Student: How does a binder grip a surface where exposed hydrophobic side chains lie among acidic ones? The target is an SsgA family sporulation/cell division regulator from Pseudonocardiales, and the binder is a nanobody, numbered sequentially along its chain.

Target: MNGDTGDTVAQDMFALLHQAAAPVVTRWSYSSADPYAVKVAIQGRGKRWVEWIMARDLLVAGLSGPNGIGDVRVRPERTHDWDVVLIEICSPDGQALLEVDLDLMQHFVDATLEAVPLGGESAAVDMDAEIEKITRSCAG

Starting design: QLQLVESGGGLVQAGGSMRLSCAASRNIPFIMMGWHRQAPGKQRELVAKIFLDSPGYADSVKGRFTISRDNTKNTVYLQMNSLKVEDTAVYYCAAIDRSTREYYWGQGTQVTVSS

Tutor: It must cover greasy patches without stranding charges. Every structure and binding effect here is computed, not measured. Initially, binder M32 lies against target W82 and binder L52 against target F14, A15 and P23, while binder K49 and R101 pair with acids.

Student: Binder F30 has no steady contact, S54 grazes target F14 and L104, and I96 rests on target W82. Would F30T/S54N/I96D make a stronger or weaker candidate?

Tutor: Stronger, by prediction, so it becomes the incumbent, the design that mutations build on. The pose shifts: T30 meets target L16, A22 and P23, N54 hydrogen-bonds to target D101 and touches L104, and D96 skims target T79 and H80. No single mutation can take the credit.

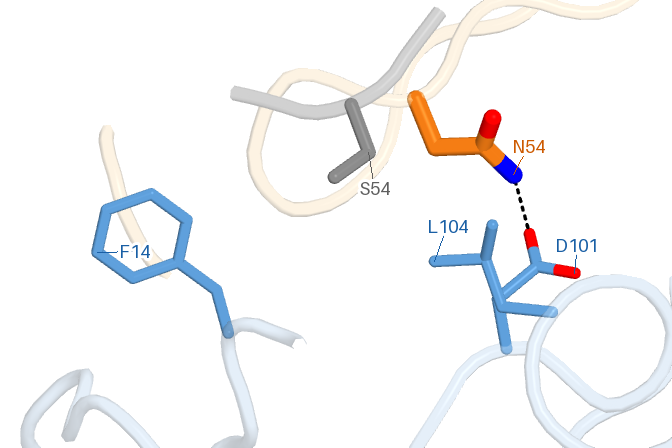
S54N near target F14, D101 and L104, with the old side chain gray, the new orange and target residues blue. Dashes in these pictures mark polar contacts in a single prediction; the text counts only contacts that most of the models share.

Student: Binder L52 covers target F14 and A15. Does L52G do anything to binding?

Tutor: Yes, it is predicted to weaken it. Glycine only brushes target F14, probably leaving that hydrophobic patch poorly covered.

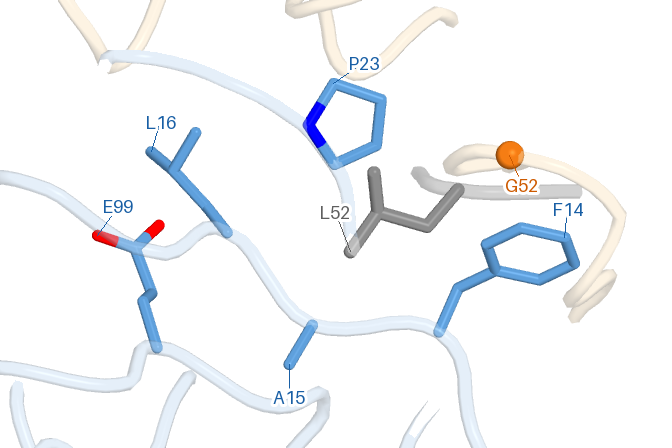
L52G near target F14, A15 and L16.

Student: Binder M32 touches target W82, R101 pairs with target E77, and Y103 leans on target H80. Does M32G/R101F/Y103E bind less well than the incumbent?

Tutor: Yes, far less well in the prediction. No reliable pose emerges, so contacts cannot tell us which loss matters.

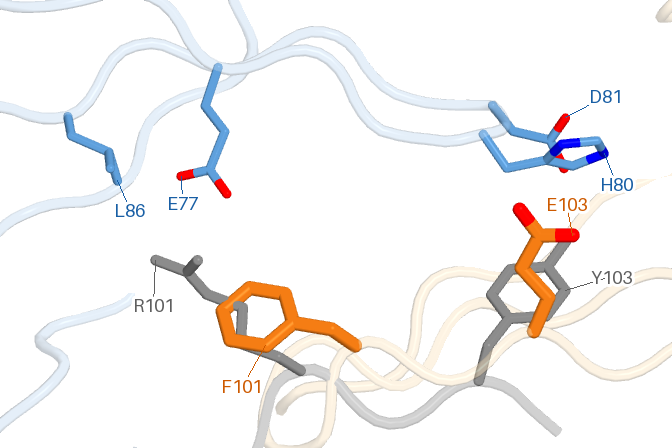
Y103E and R101F near target E77, H80 and D81.

Student: If we swap in M32A/Y103E, changing those same neighbors of target W82 and H80, does the binder hold on differently?

Tutor: Yes, its modelled hold is much poorer. A32 hardly reaches target W82, while E103 keeps contact with target H80 and hydrogen-bonds to it. Uncovering the tryptophan may hurt, but this design doesn't separate the mutations.

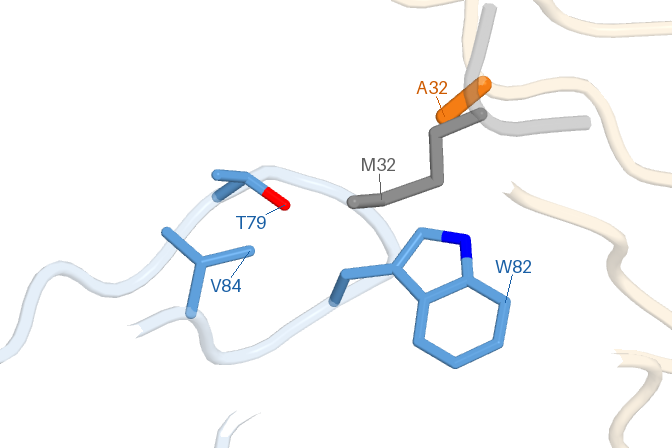
M32A near target T79, W82 and V84.

Student: Binder N54 engages target D101 and L104, D96 skims target T79 and H80, and Y103 touches that histidine. True or false: N54Y/D96F/Y103E changes binding very little.

Tutor: False; predicted binding deteriorates sharply. Without a trustworthy pose, the cause stays open.

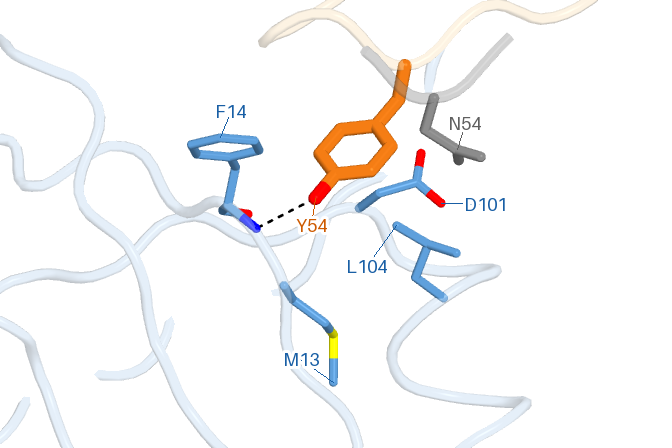
N54Y near target F14, D101 and L104.

Student: Binder S99 just reaches target A21. If the incumbent acquires S99V, which way would binding move?

Tutor: Upward, the prediction says, and this becomes the incumbent. V99 nestles against target L16 and A21, whose nonpolar side chains probably suit valine better than a hydroxyl.

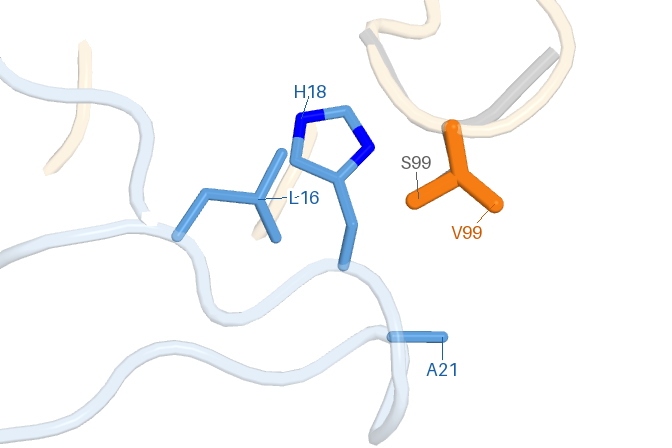
S99V near target L16, H18 and A21.

Student: Binder Y103 still leans on target H80. Would Y103E alone make a stronger or weaker candidate?

Tutor: Weaker, as modelled. Glutamate only grazes target H80 and may sit uneasily near acidic target D81. The larger loss with M32A/Y103E suggests that M32 matters too, although the incumbent differs between those comparisons.

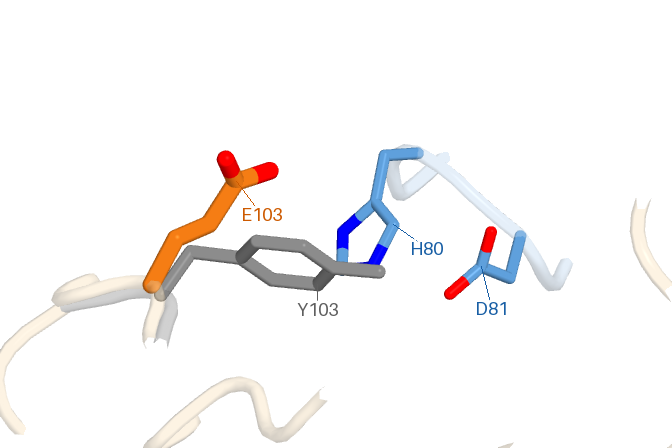
Y103E near target H80 and D81.

Student: Binder P29 brushes target P23, while K49 lies on target W82 and hydrogen-bonds to the backbone of target D81. Does P29V/K49R affect binding at all?

Tutor: Yes, it strengthens predicted binding, and both mutations carry forward. V29 sits against target P23, and R49 keeps target W82 while trading the backbone bond for a salt bridge to target D101. Either change could explain the gain.

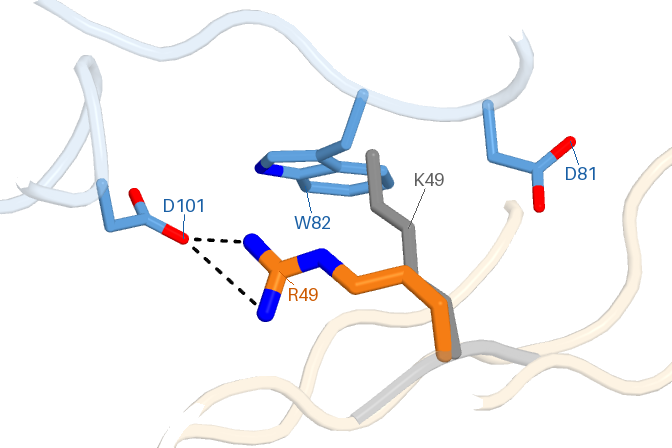
K49R near target D81, W82 and D101.

Student: Alongside those V29 and R49 contacts, binder T30 touches target L16 and A22. Does V29I/T30S/R49Y bind less well than the incumbent?

Tutor: Yes, it is expected to bind far less well, and its placement is uncertain. Losing the charge at binder position 49 is a plausible cause, though not isolated here.

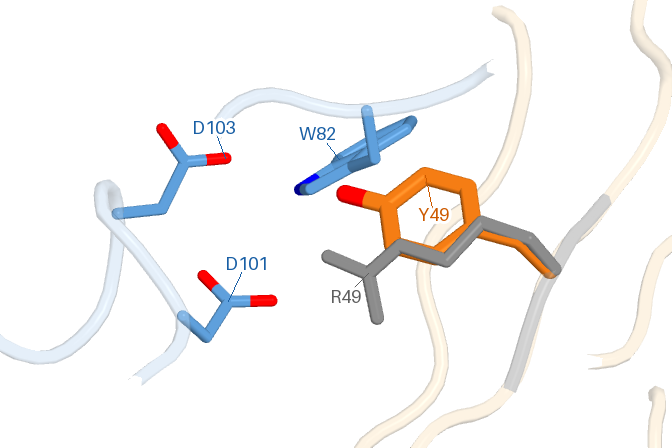
R49Y, laid onto the incumbent's pose, near target W82, D101 and D103.

Student: With R49I alone, replacing the partner of target W82 and D101, does the binder hold on differently?

Tutor: Yes, its computed grip is far weaker, with no dependable pose. Isoleucine is shorter and cannot form a salt bridge, so I infer that this position needs reach and positive charge.

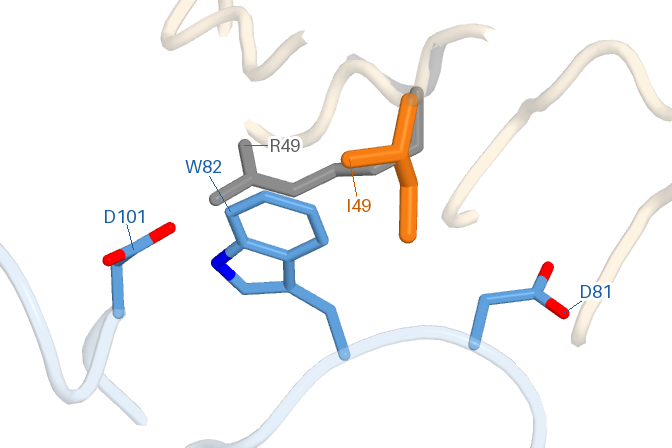
R49I, laid onto the incumbent's pose, near target D81, W82 and D101.

Student: Binder L52 covers target F14, A15 and L16. Binder R98 pairs with target E77 and E99 and touches T79, and binder R101 shares E77. True or false: L52W/R98S/R101K changes little.

Tutor: False; modelled binding falls steeply. W52 meets target F14 and P23, K101 keeps its salt bridge, and S98 only hydrogen-bonds to target E99. The lost charge at 98 may be responsible, as may tryptophan's bulk.

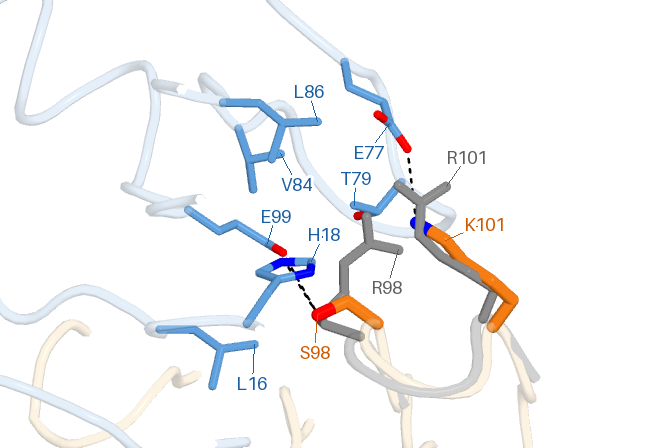
R98S and R101K near target E77, T79 and E99.

Student: Binder F51 rests on target L16 and E99. Which way would F51K move binding?

Tutor: Far downward, by prediction. K51 leaves those residues for target W82 and forms no salt bridge. Nearby acids apparently don't make a charge a substitute for the ring's packing.

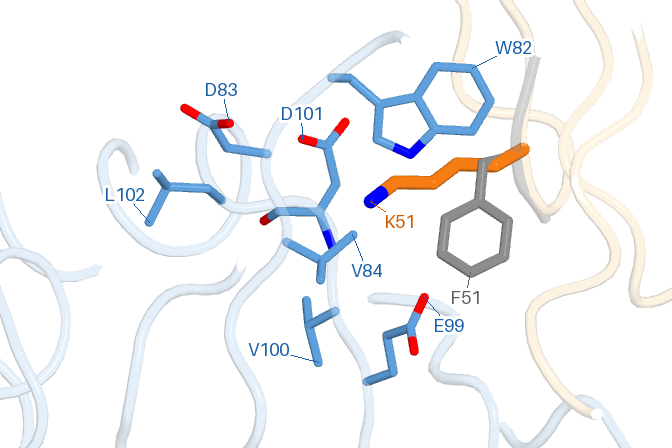
F51K near target W82, E99 and D101.

Student: Binder D96 skims target T79 and H80, and R98 bridges target E77 and E99. Would D96S/R98Y be stronger or weaker?

Tutor: Much weaker, as computed, with no clear pose to inspect. Removing the arginine's charge is again a suspect.

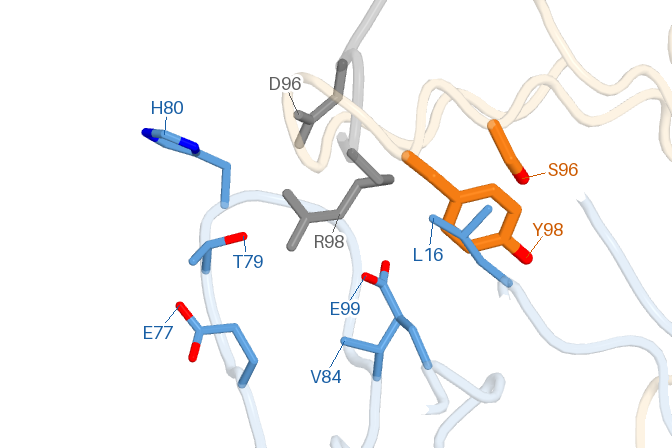
R98Y and D96S near target E77, T79, H80 and E99.

Student: Does F51R/D96N/R101K do anything to binding? It replaces the ring on target L16 and E99, the aspartate near target T79 and H80, and a partner of target E77.

Tutor: Yes, it greatly weakens predicted binding. The pose is different: R51 touches target W82 and pairs with E99, N96 meets target F14, and K101 meets target L104 and H107. Attractive new contacts need not compensate for a lost arrangement, and F51K suggests the missing ring contributes.

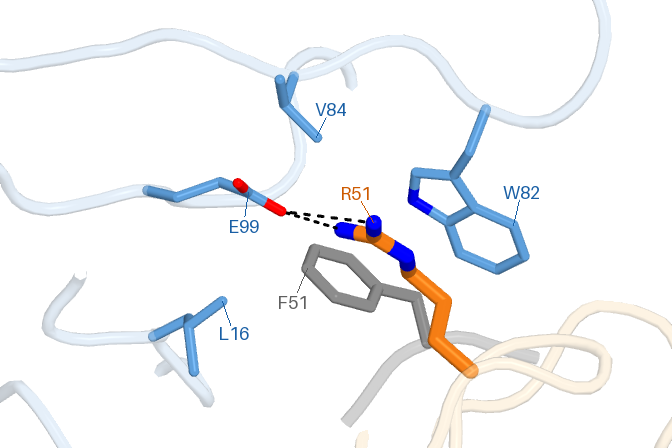
F51R near target L16, W82 and E99.

Student: Binder N54 hydrogen-bonds to target D101, and R98 pairs with target E77 and E99. Does N54V/R98Y bind less well?

Tutor: Yes, far less well, as modelled. V54 still touches target L104, and Y98 target T79 and E99, but their hydrogen bond and salt bridges disappear, and binder V99 loses its packing. Contact without polar pairing seems insufficient here.

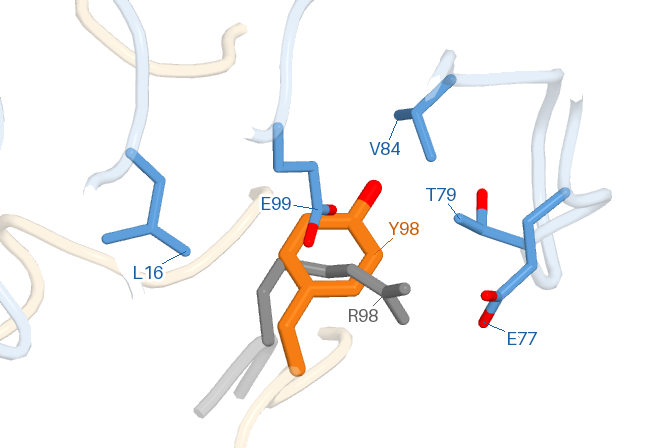
R98Y near target E77, T79 and E99.

Student: Binder R49 engages target W82 and D101, D96 skims target T79 and H80, and V99 covers target L16 and A21. Does R49K/D96S/V99L hold on differently?

Tutor: Not really; predicted binding is about the same, and the incumbent stays. K49 keeps arginine's contacts, S96 has no steady partner, and L99 adds target H18. The useful chemistry seems preserved, though opposing effects could cancel. This also points toward R98Y as the trouble in D96S/R98Y.

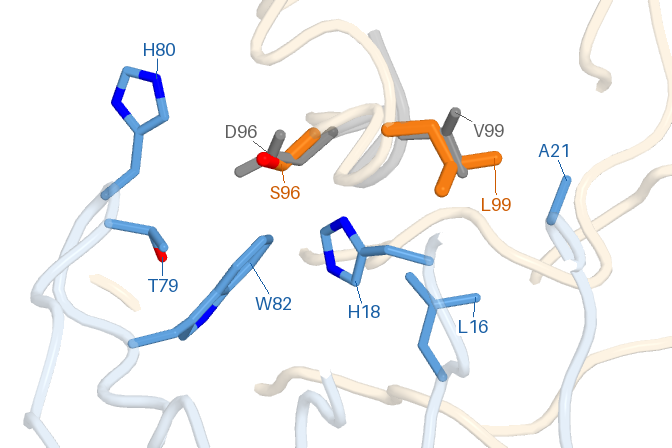
V99L and D96S near target L16, H18, A21 and H80.

Student: Binder T30 touches target L16 and A22, N54 engages target D101 and L104, and Y57 grazes target W82. True or false: T30N/N54D/Y57N changes little.

Tutor: False; computed binding deteriorates badly, and the pose is unresolved. D54 might repel target D101, but the other mutations could matter as much.

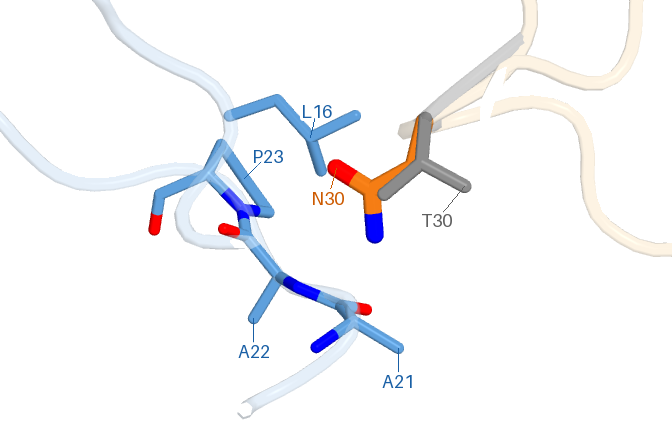
T30N, laid onto the incumbent's pose, near target L16, A22 and P23.

Student: Which design comes out best overall?

Tutor: The one carrying P29V/F30T/K49R/S54N/I96D/S99V. It is predicted to bind far better than the start, with a confidently modelled interface.

Final design: QLQLVESGGGLVQAGGSMRLSCAASRNIVTIMMGWHRQAPGKQRELVARIFLDNPGYADSVKGRFTISRDNTKNTVYLQMNSLKVEDTAVYYCAADDRVTREYYWGQGTQVTVSS

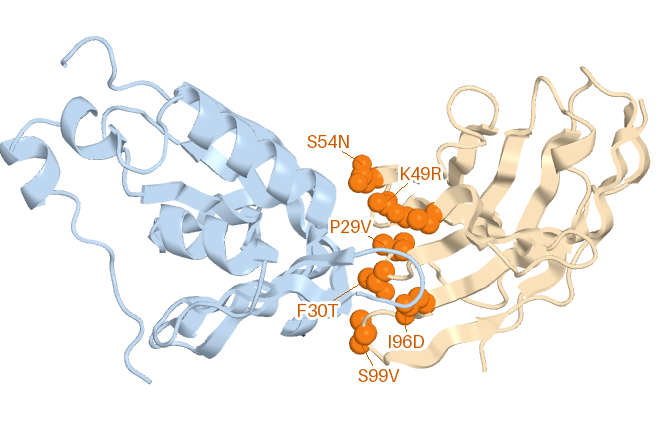
The final complex, with the target pale blue, the binder pale orange and side chains that differ from the start as orange spheres.

Student: So what does this target want from a binder?

Tutor: The predictions favor nonpolar cover for target F14 to L16 and A21 to P23, supplied by binder F51, L52 and valine or perhaps leucine at 99, with V29 and T30 alongside. Around target H80, D81 and W82, they favor binder M32 and Y103, with framework H36 and L46 also making contact.

They also favor partners for the acids: arginine or lysine at binder 49 and a hydrogen-bonding N54 for target D101, binder R98 for target E77 and E99, and binder R101 for target E77. The evidence for binder positions 29, 30, 32, 54, 98 and 101 comes only from combined mutations, so it is less certain.

They disfavor stripping the side chain from binder 52, putting a charge at 51 or an acid at 103, and removing the positive charge at 49 or, probably, 98.